Nanobody substitutions against a chagasin domain-containing protein

A phenylalanine on a strand near the target's N-terminus is the landmark of this site, offering an aromatic ring beside a neighbouring strand with backbone available for pairing. The target is a proteinase inhibitor I42 chagasin domain-containing protein from Eubacteriales, possibly just one domain of it, and the binder is a nanobody. All structures and binding changes here were computed, and none was measured.

Target sequence: MINYVFVNDLIEIQLEEPPNNRKWELDLPRGFQTIKGSYNPNGYTLIRKWVIQPLVPGEFTIYCYYRQLCCGNPIVETRAYRIIVQ

Starting nanobody: QVQLVESGGGSVQPGESLRLSCQASGRSFSRYTMAWYRQAPGKQRELVARISTTGITFYGDSAWGRFTISRDNTRNTVYLQMTSLNVEDTAVYYCNGRDSLLVINQPREDYWGRGTQVTVSS

Predicted complex (target, then binder):
Amino acid sequence: MINYVFVNDLIEIQLEEPPNNRKWELDLPRGFQTIKGSYNPNGYTLIRKWVIQPLVPGEFTIYCYYRQLCCGNPIVETRAYRIIVQ
Amino acid sequence: QVQLVESGGGSVQPGESLRLSCQASGRSFSRYTMAWYRQAPGKQRELVARISTTGITFYGDSAWGRFTISRDNTRNTVYLQMTSLNVEDTAVYYCNGRDSLLVINQPREDYWGRGTQVTVSS
Repeated sequence: MINYVFVNDLIEIQLEEPPNNRKWELDLPRGFQTIKGSYNPNGYTLIRKWVIQPLVPGEFTIYCYYRQLCCGNPIVETRAYRIIVQ
Repeated sequence: QVQLVESGGGSVQPGESLRLSCQASGRSFSRYTMAWYRQAPGKQRELVARISTTGITFYGDSAWGRFTISRDNTRNTVYLQMTSLNVEDTAVYYCNGRDSLLVINQPREDYWGRGTQVTVSS
């Protein structure tokens, strides 16, 4: 799925993160900034969130890596998001 | 949900001016990027002007130098001031709103008005 935005729009990423000794990592490309990040903001949803903002136009892929927090921190899942900034 | 209602269309002569208004109802107007599009018979819908949540404007080639988009967030209204109108400006003009927040991989809703007819004839 391709996500179309304008420069300075806000993009929200939500990822399920149960308490299982694993954590999502955001690999933010140059030309973006993080506005905020949070985990489980109401204690019930078990969701990792980021709000990010593109600062330049272009075509980008944003990667999120799900890492085990032990044993050399291997990646156990990857998410890729296609974004066209206009 | 946002509903958009345009007004201010009508018939004018070449060289005259016209001001379109778009009244938004619903929540969070200040979070929306607003735009005017137009469509003449037999032509594709084209962007006339766009205004961001912070007031940054962009104009399509047909509008540059003659039209001005503005917004009043306290009245939930966007305007298009058109000057130096000519016959080629005859079209239905549509108000458009798009949320400036995208939830990734989710559809982002565009909201469209019904349009208002602008006719320029001698």

Numbering is sequential along each chain, with no antibody scheme applied. Initially, the binder's T33 (CDR1) and R50 (CDR2) rested against that phenylalanine, target F6, while CDR3 made backbone hydrogen bonds with target L10 and E12. Each step modified the working design, meaning the best nanobody so far.

Step 1. L101P, in CDR3, made no appreciable difference to predicted binding. Leucine had touched target L10, and proline reached I11 and E12 as well. However, binder S100 lost its backbone bond to L10, and binder L102 came away from target N3 and V5. Gains and losses may have cancelled, and leucine stayed.

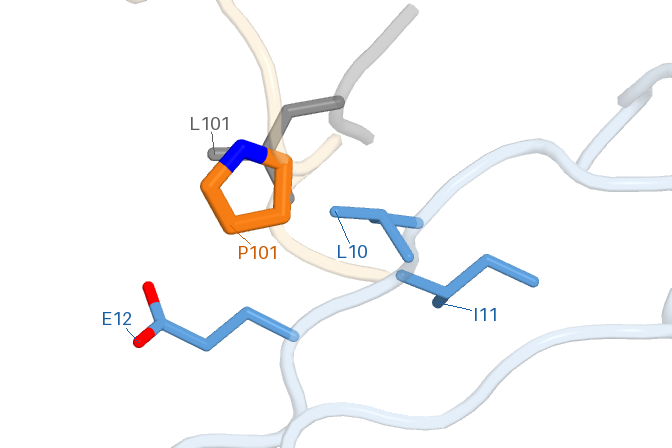
L101P beside target L10, I11 and E12, with the old side chain gray, the new one orange and target residues blue, as in every close-up. In every panel, a dashed line is a polar contact in that particular model; the discussion ignores those that don't recur across predictions.

Step 2. With R50Y, in CDR2, the predicted effect was negative. Arginine had lain against target F6, whereas tyrosine found no lasting contact. Pairing two aromatics sounds attractive, but the long, flexible arginine probably reached the ring more easily. R50 was retained.

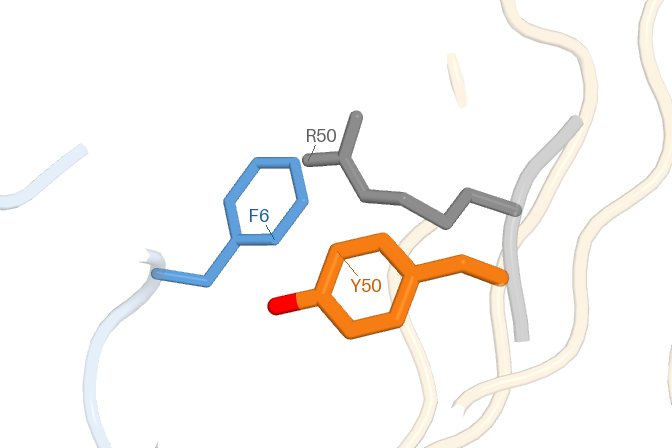
R50Y with target F6.

Step 3. V103Q, in CDR3, left predicted binding about level and was not kept. Valine had only grazed target E12, while glutamine leaned on it and hydrogen-bonded to both E12 and Q14. Such bonds may do little more than replace those the polar groups already make with water.

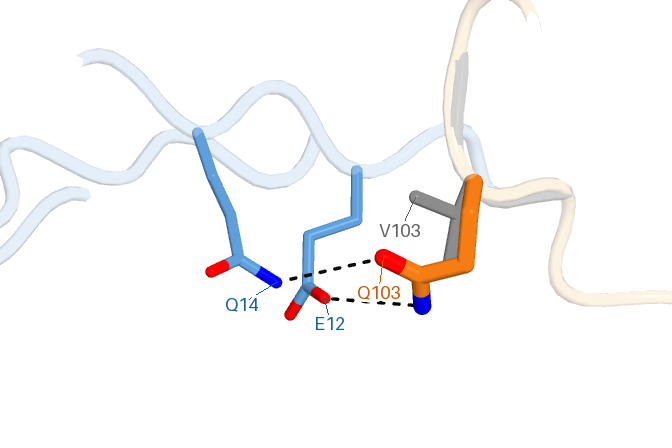
V103Q with target E12 and Q14.

Step 4. The predicted effect of L102M, also in CDR3, was neutral. Methionine preserved leucine's backbone bonds to target L10 and E12 and its contacts with N3 and V5, and added I11. A flexible hydrophobic side chain of similar size seemed an adequate stand-in, but the working design kept leucine.

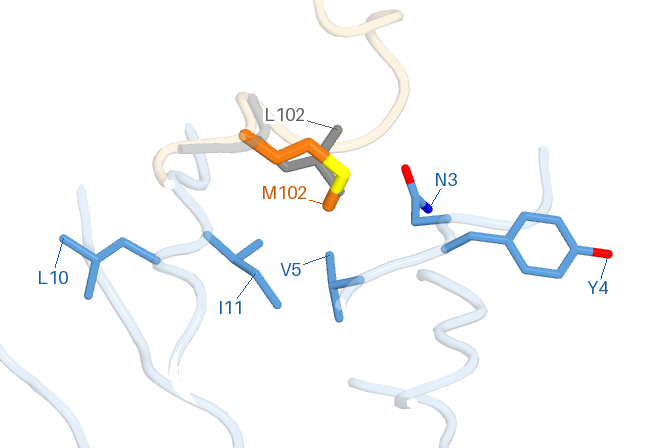
L102M among target N3, Y4, V5, L10 and I11.

Step 5. S100A, L101Y and V103K together gave a nanobody predicted to bind better, and it became the working design. Alanine maintained serine's backbone bond to target L10. Tyrosine extended leucine's L10 contact to target E12 and V51 and hydrogen-bonded to E12. Lysine settled against E12, which valine had hardly reached. Fuller coverage of this strand plausibly helped, though no single substitution could be credited.

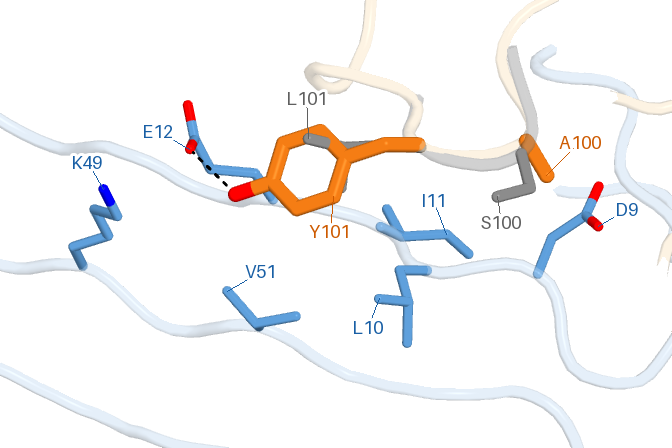
L101Y and S100A with target D9, L10, I11, E12, K49 and V51.

Step 6. Combining I51Y in CDR2 with K103N had a negative predicted effect, so both were dropped. Neither residue at binder position 51 held a contact with the target. Asparagine traded lysine's packing on target E12 for a hydrogen bond. Nearby, binder N105 gained a bond to target Q14 but lost its M1 contact and a backbone bond to N3. Lost packing or a disturbance within CDR2 could have been responsible.

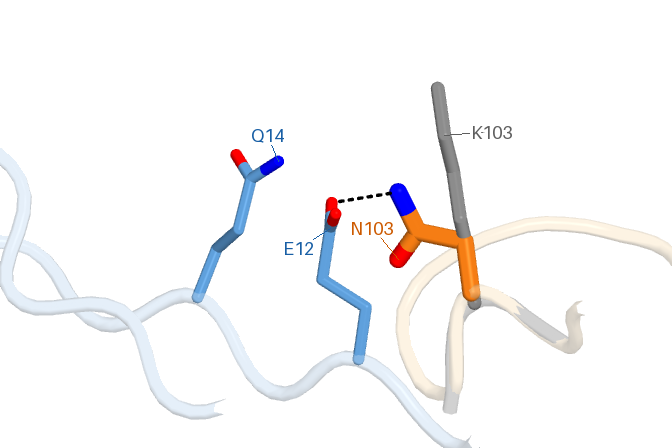
K103N with target E12 and Q14.

Step 7. The variant carrying A100L and L102V was predicted to bind worse and was set aside. Backbone pairing survived, and the new L100 pressed against target L10. V102 still touched target V5 but exchanged N3 for D9, with which binder R98 formed a salt bridge. Meanwhile, binder Y101 and K103 lost their hold on target E12, suggesting that the pair had unsettled the CDR3 side chains along the strand.

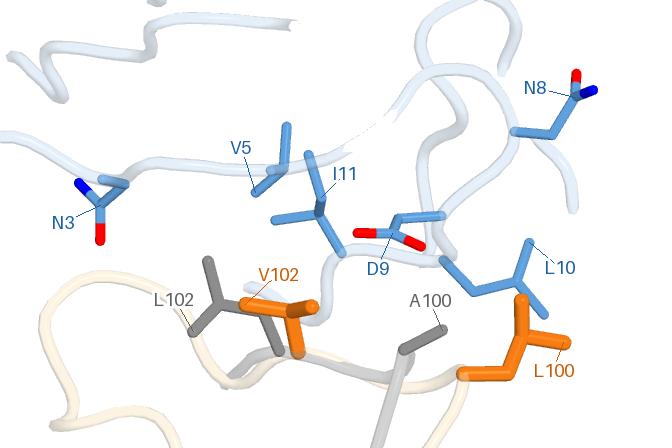
L102V and A100L with target N3, V5, N8, D9, L10 and I11.

Step 8. S52Y, in CDR2, brought no real change in predicted binding. Tyrosine reached target F6, where serine had made no stable contact, but binder L102 slipped off target N3 and V5. One may have offset the other, and serine remained.

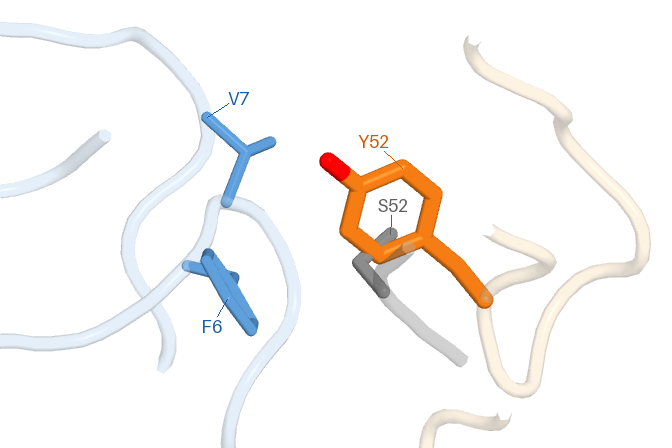
S52Y with target F6 and V7.

Step 9. For I104V, in CDR3, the predicted effect was strongly positive, and valine entered the working design. Isoleucine had touched target N3, I11, E12, I13, Y81 and I83. Valine, one carbon smaller, packed against only I13 and Y81 while keeping the backbone bond to E12. Elsewhere, binder R50 gained target Y4, and binder I56 and F58 closed onto F6, although A100 and N105 gave up some contacts. Trimming the side chain may have let the whole nanobody seat more comfortably.

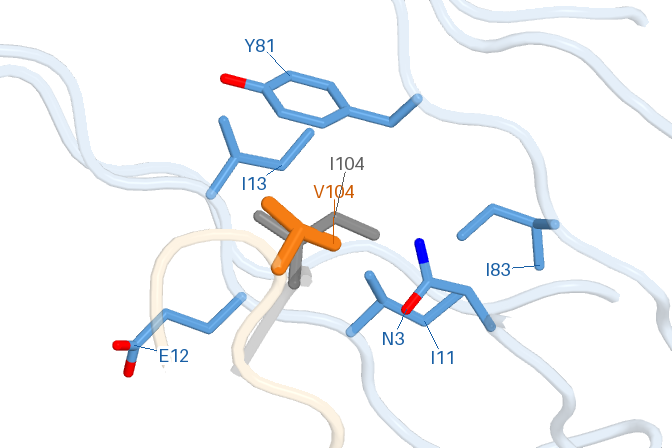
I104V with target N3, I11, E12, I13, Y81 and I83.

Step 10. R108L, late in CDR3, was predicted to weaken binding and was discarded. Arginine had hydrogen-bonded to the backbone of target Y4, which leucine's side chain cannot do, and leucine merely brushed that residue. The nanobody shifted, making some new CDR3 contacts but pulling its R50 away from target Y4 and Q86. The arginine may have helped hold this design in position.

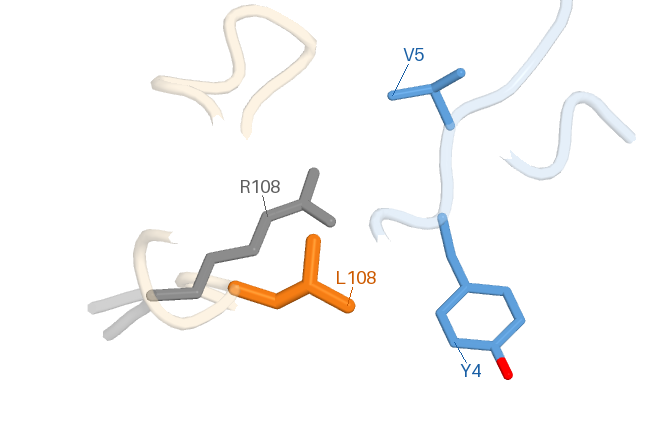
R108L with target Y4 and V5.

Step 11. R50P with F58L, both in CDR2, had a negative predicted effect, and neither was adopted. Proline still met target F6 but could not supply arginine's hydrogen bonds to Y4 and Q86. Phenylalanine had covered target F6 and Q86, whereas leucine lay against V7 and P57 in a displaced complex. Binder S52 and I56 also left F6. Dismantling this cluster probably outweighed the contacts gained elsewhere.

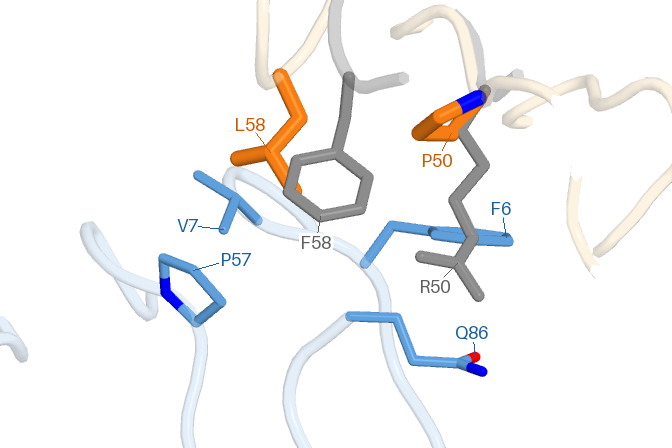
R50P and F58L with target F6, V7, P57 and Q86, the old binder laid onto the new pose.

Step 12. Q106R and R108I, in CDR3, yielded a variant predicted to bind better, and both were carried forward. R106 just skimmed target Q14, where glutamine had made no consistent contact. I108 gave up arginine's bond to the target Y4 backbone and nestled against M1, a reasonable hydrophobic match. Arginine at 108 was therefore dispensable here. The contrast with step 10 could reflect isoleucine's shape or the accompanying Q106R.

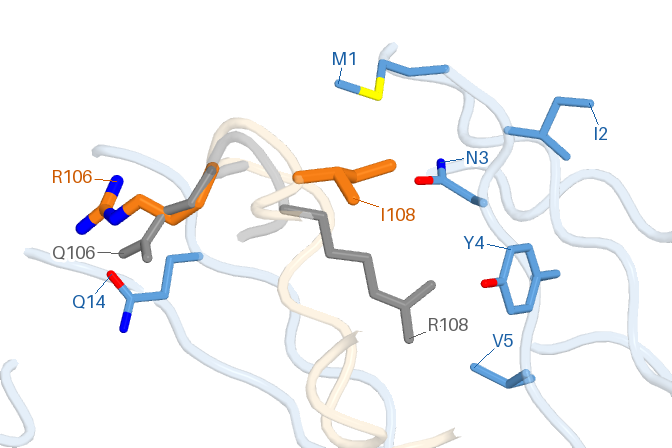
R108I and Q106R with target M1, I2, N3, Y4, V5 and Q14.

Step 13. F58Y, Y101R and V104S together were predicted to bind far worse and were rejected. No reliable binding arrangement emerged, so new contacts could not be assigned. Previously, F58 had sat on target F6 and Q86, Y101 on L10 and E12, and V104 on I13 and Y81. Putting polar serine against that last, hydrophobic pair is one plausible cause, but all three areas changed at once.

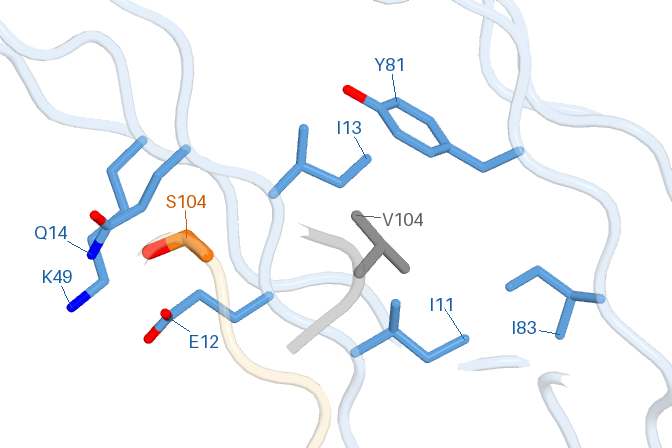
V104S with target I11, E12, I13, Q14, K49, Y81 and I83, the variant laid onto the earlier design's pose.

Step 14. L102I had a strongly negative predicted effect, so leucine stayed. Both backbone bonds persisted, but of leucine's contacts with target N3, V5 and I11, isoleucine kept only V5. The nanobody moved, its R98 bridging to target D9 and its R50 leaving Y4 and Q86. As these side chains are isomers, shape was the likely problem: isoleucine branches next to the backbone, like the valine in step 7.

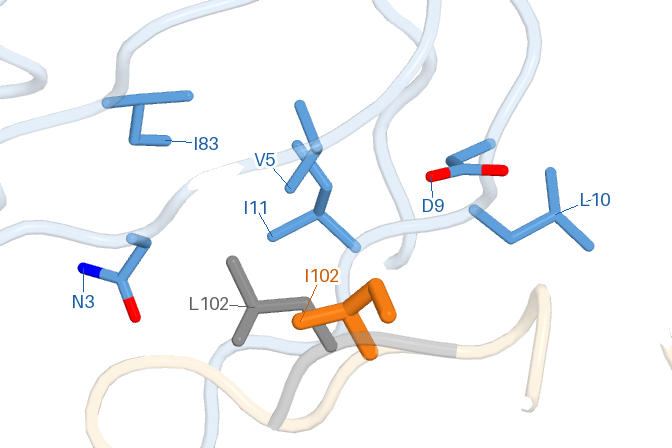
L102I with target N3, V5, D9, L10, I11 and I83.

Step 15. Predicted binding was essentially unchanged by N105G plus I108L, and neither was kept. Asparagine had hydrogen-bonded to target Y81 and the Q14 backbone, while glycine scarcely touched Y81. Leucine retained isoleucine's contact with target M1 and added I2, and binder R50 lost its bond to Y4. Either those polar bonds were worth little or the extra hydrophobic contact compensated.

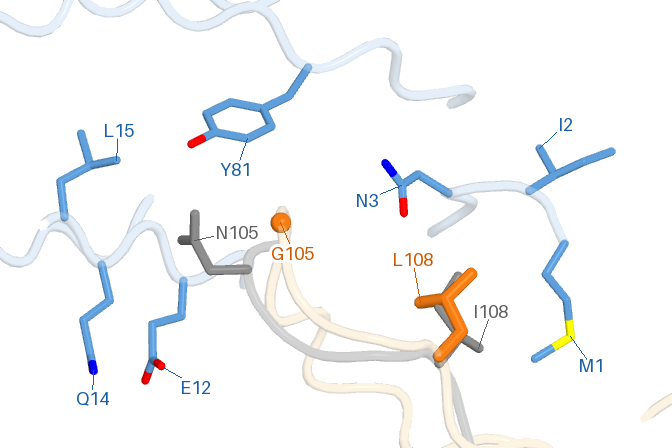
N105G and I108L with target M1, I2, N3, E12, Q14, L15 and Y81.

Step 16. With T57V in CDR2 and A100R, the nanobody was predicted to bind much worse, and the working design stood. Valine lost threonine's faint contact with target F6. Where alanine had lightly touched the target, arginine packed against L10 and bonded to the N8 and L10 backbones. Again the nanobody shifted, with its R98 bridging to target D9 and its R50 leaving Y4 and Q86. Bulk at 100 may have been the trouble, as in step 7, though neither step isolated it.

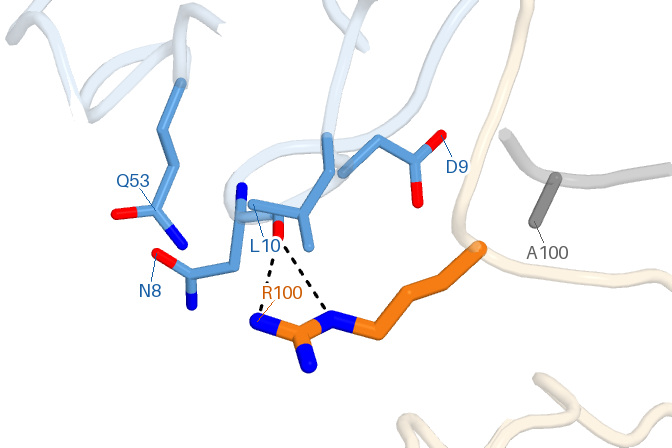
A100R with target N8, D9, L10 and Q53.

Step 17. For L102F the predicted effect was sharply negative, and it was not retained. Phenylalanine kept the backbone bonds and the contacts with target V5 and I11, losing N3. That small difference hardly explains the drop, though a rigid ring may fit poorly where leucine and methionine were accommodated.

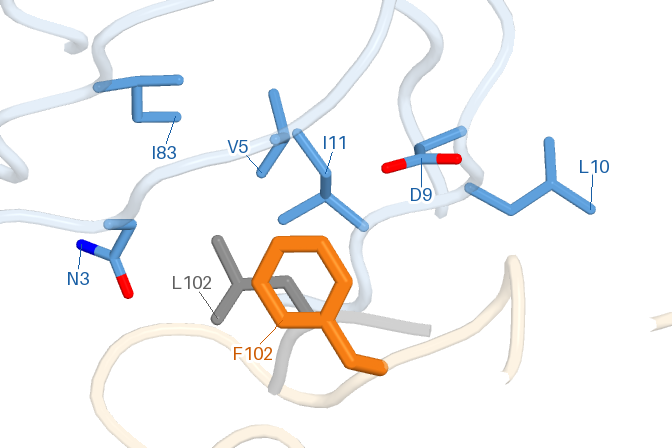
L102F with target N3, V5, D9, L10, I11 and I83.

The best design overall came from step 12 and carried S100A, L101Y, V103K, I104V, Q106R and R108I. It was predicted to bind far better than the starting nanobody, with a confidently modelled interface.

Final nanobody: QVQLVESGGGSVQPGESLRLSCQASGRSFSRYTMAWYRQAPGKQRELVARISTTGITFYGDSAWGRFTISRDNTRNTVYLQMTSLNVEDTAVYYCNGRDAYLKVNRPIEDYWGRGTQVTVSS

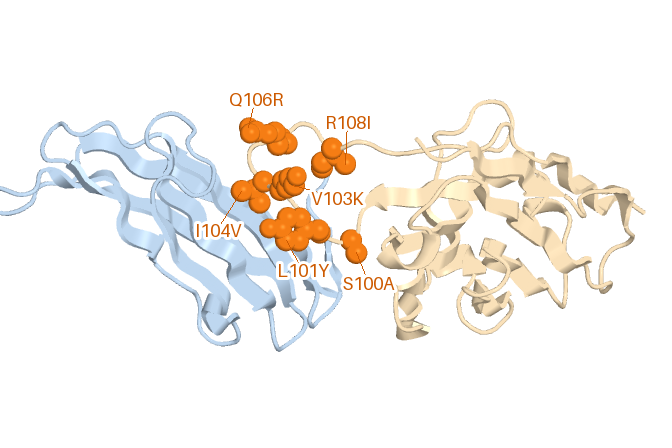
The whole final complex, with the target pale blue, the binder pale orange and side chains differing from the start as orange spheres.

For this target, the predictions favor a CDR3 whose positions 102 and 104 pair with the backbone of target L10 and E12 and carry closely fitted side chains. At 102 that means leucine, or possibly methionine, against target N3, V5 and I11. At 104 it means valine against target I13 and Y81. Alongside them, the favored combination has a small residue at 100, tyrosine at 101 and lysine at 103 around target E12, and isoleucine or leucine at 108 on target M1 with arginine at 106, although these gains came only from grouped substitutions.

The predictions also favor surrounding target F6 with binder T33, R50, S52, I56 and F58, with the arginine reaching on to target Y4 and Q86. They argue against replacing R50, against beta-branched or aromatic residues at 102 and, more tentatively, against bulk at 100 or a polar residue at 104. Extra hydrogen bonds or a salt bridge to target D9 did not reliably improve predicted binding, so fit along the strand and around F6 looks like the better guide.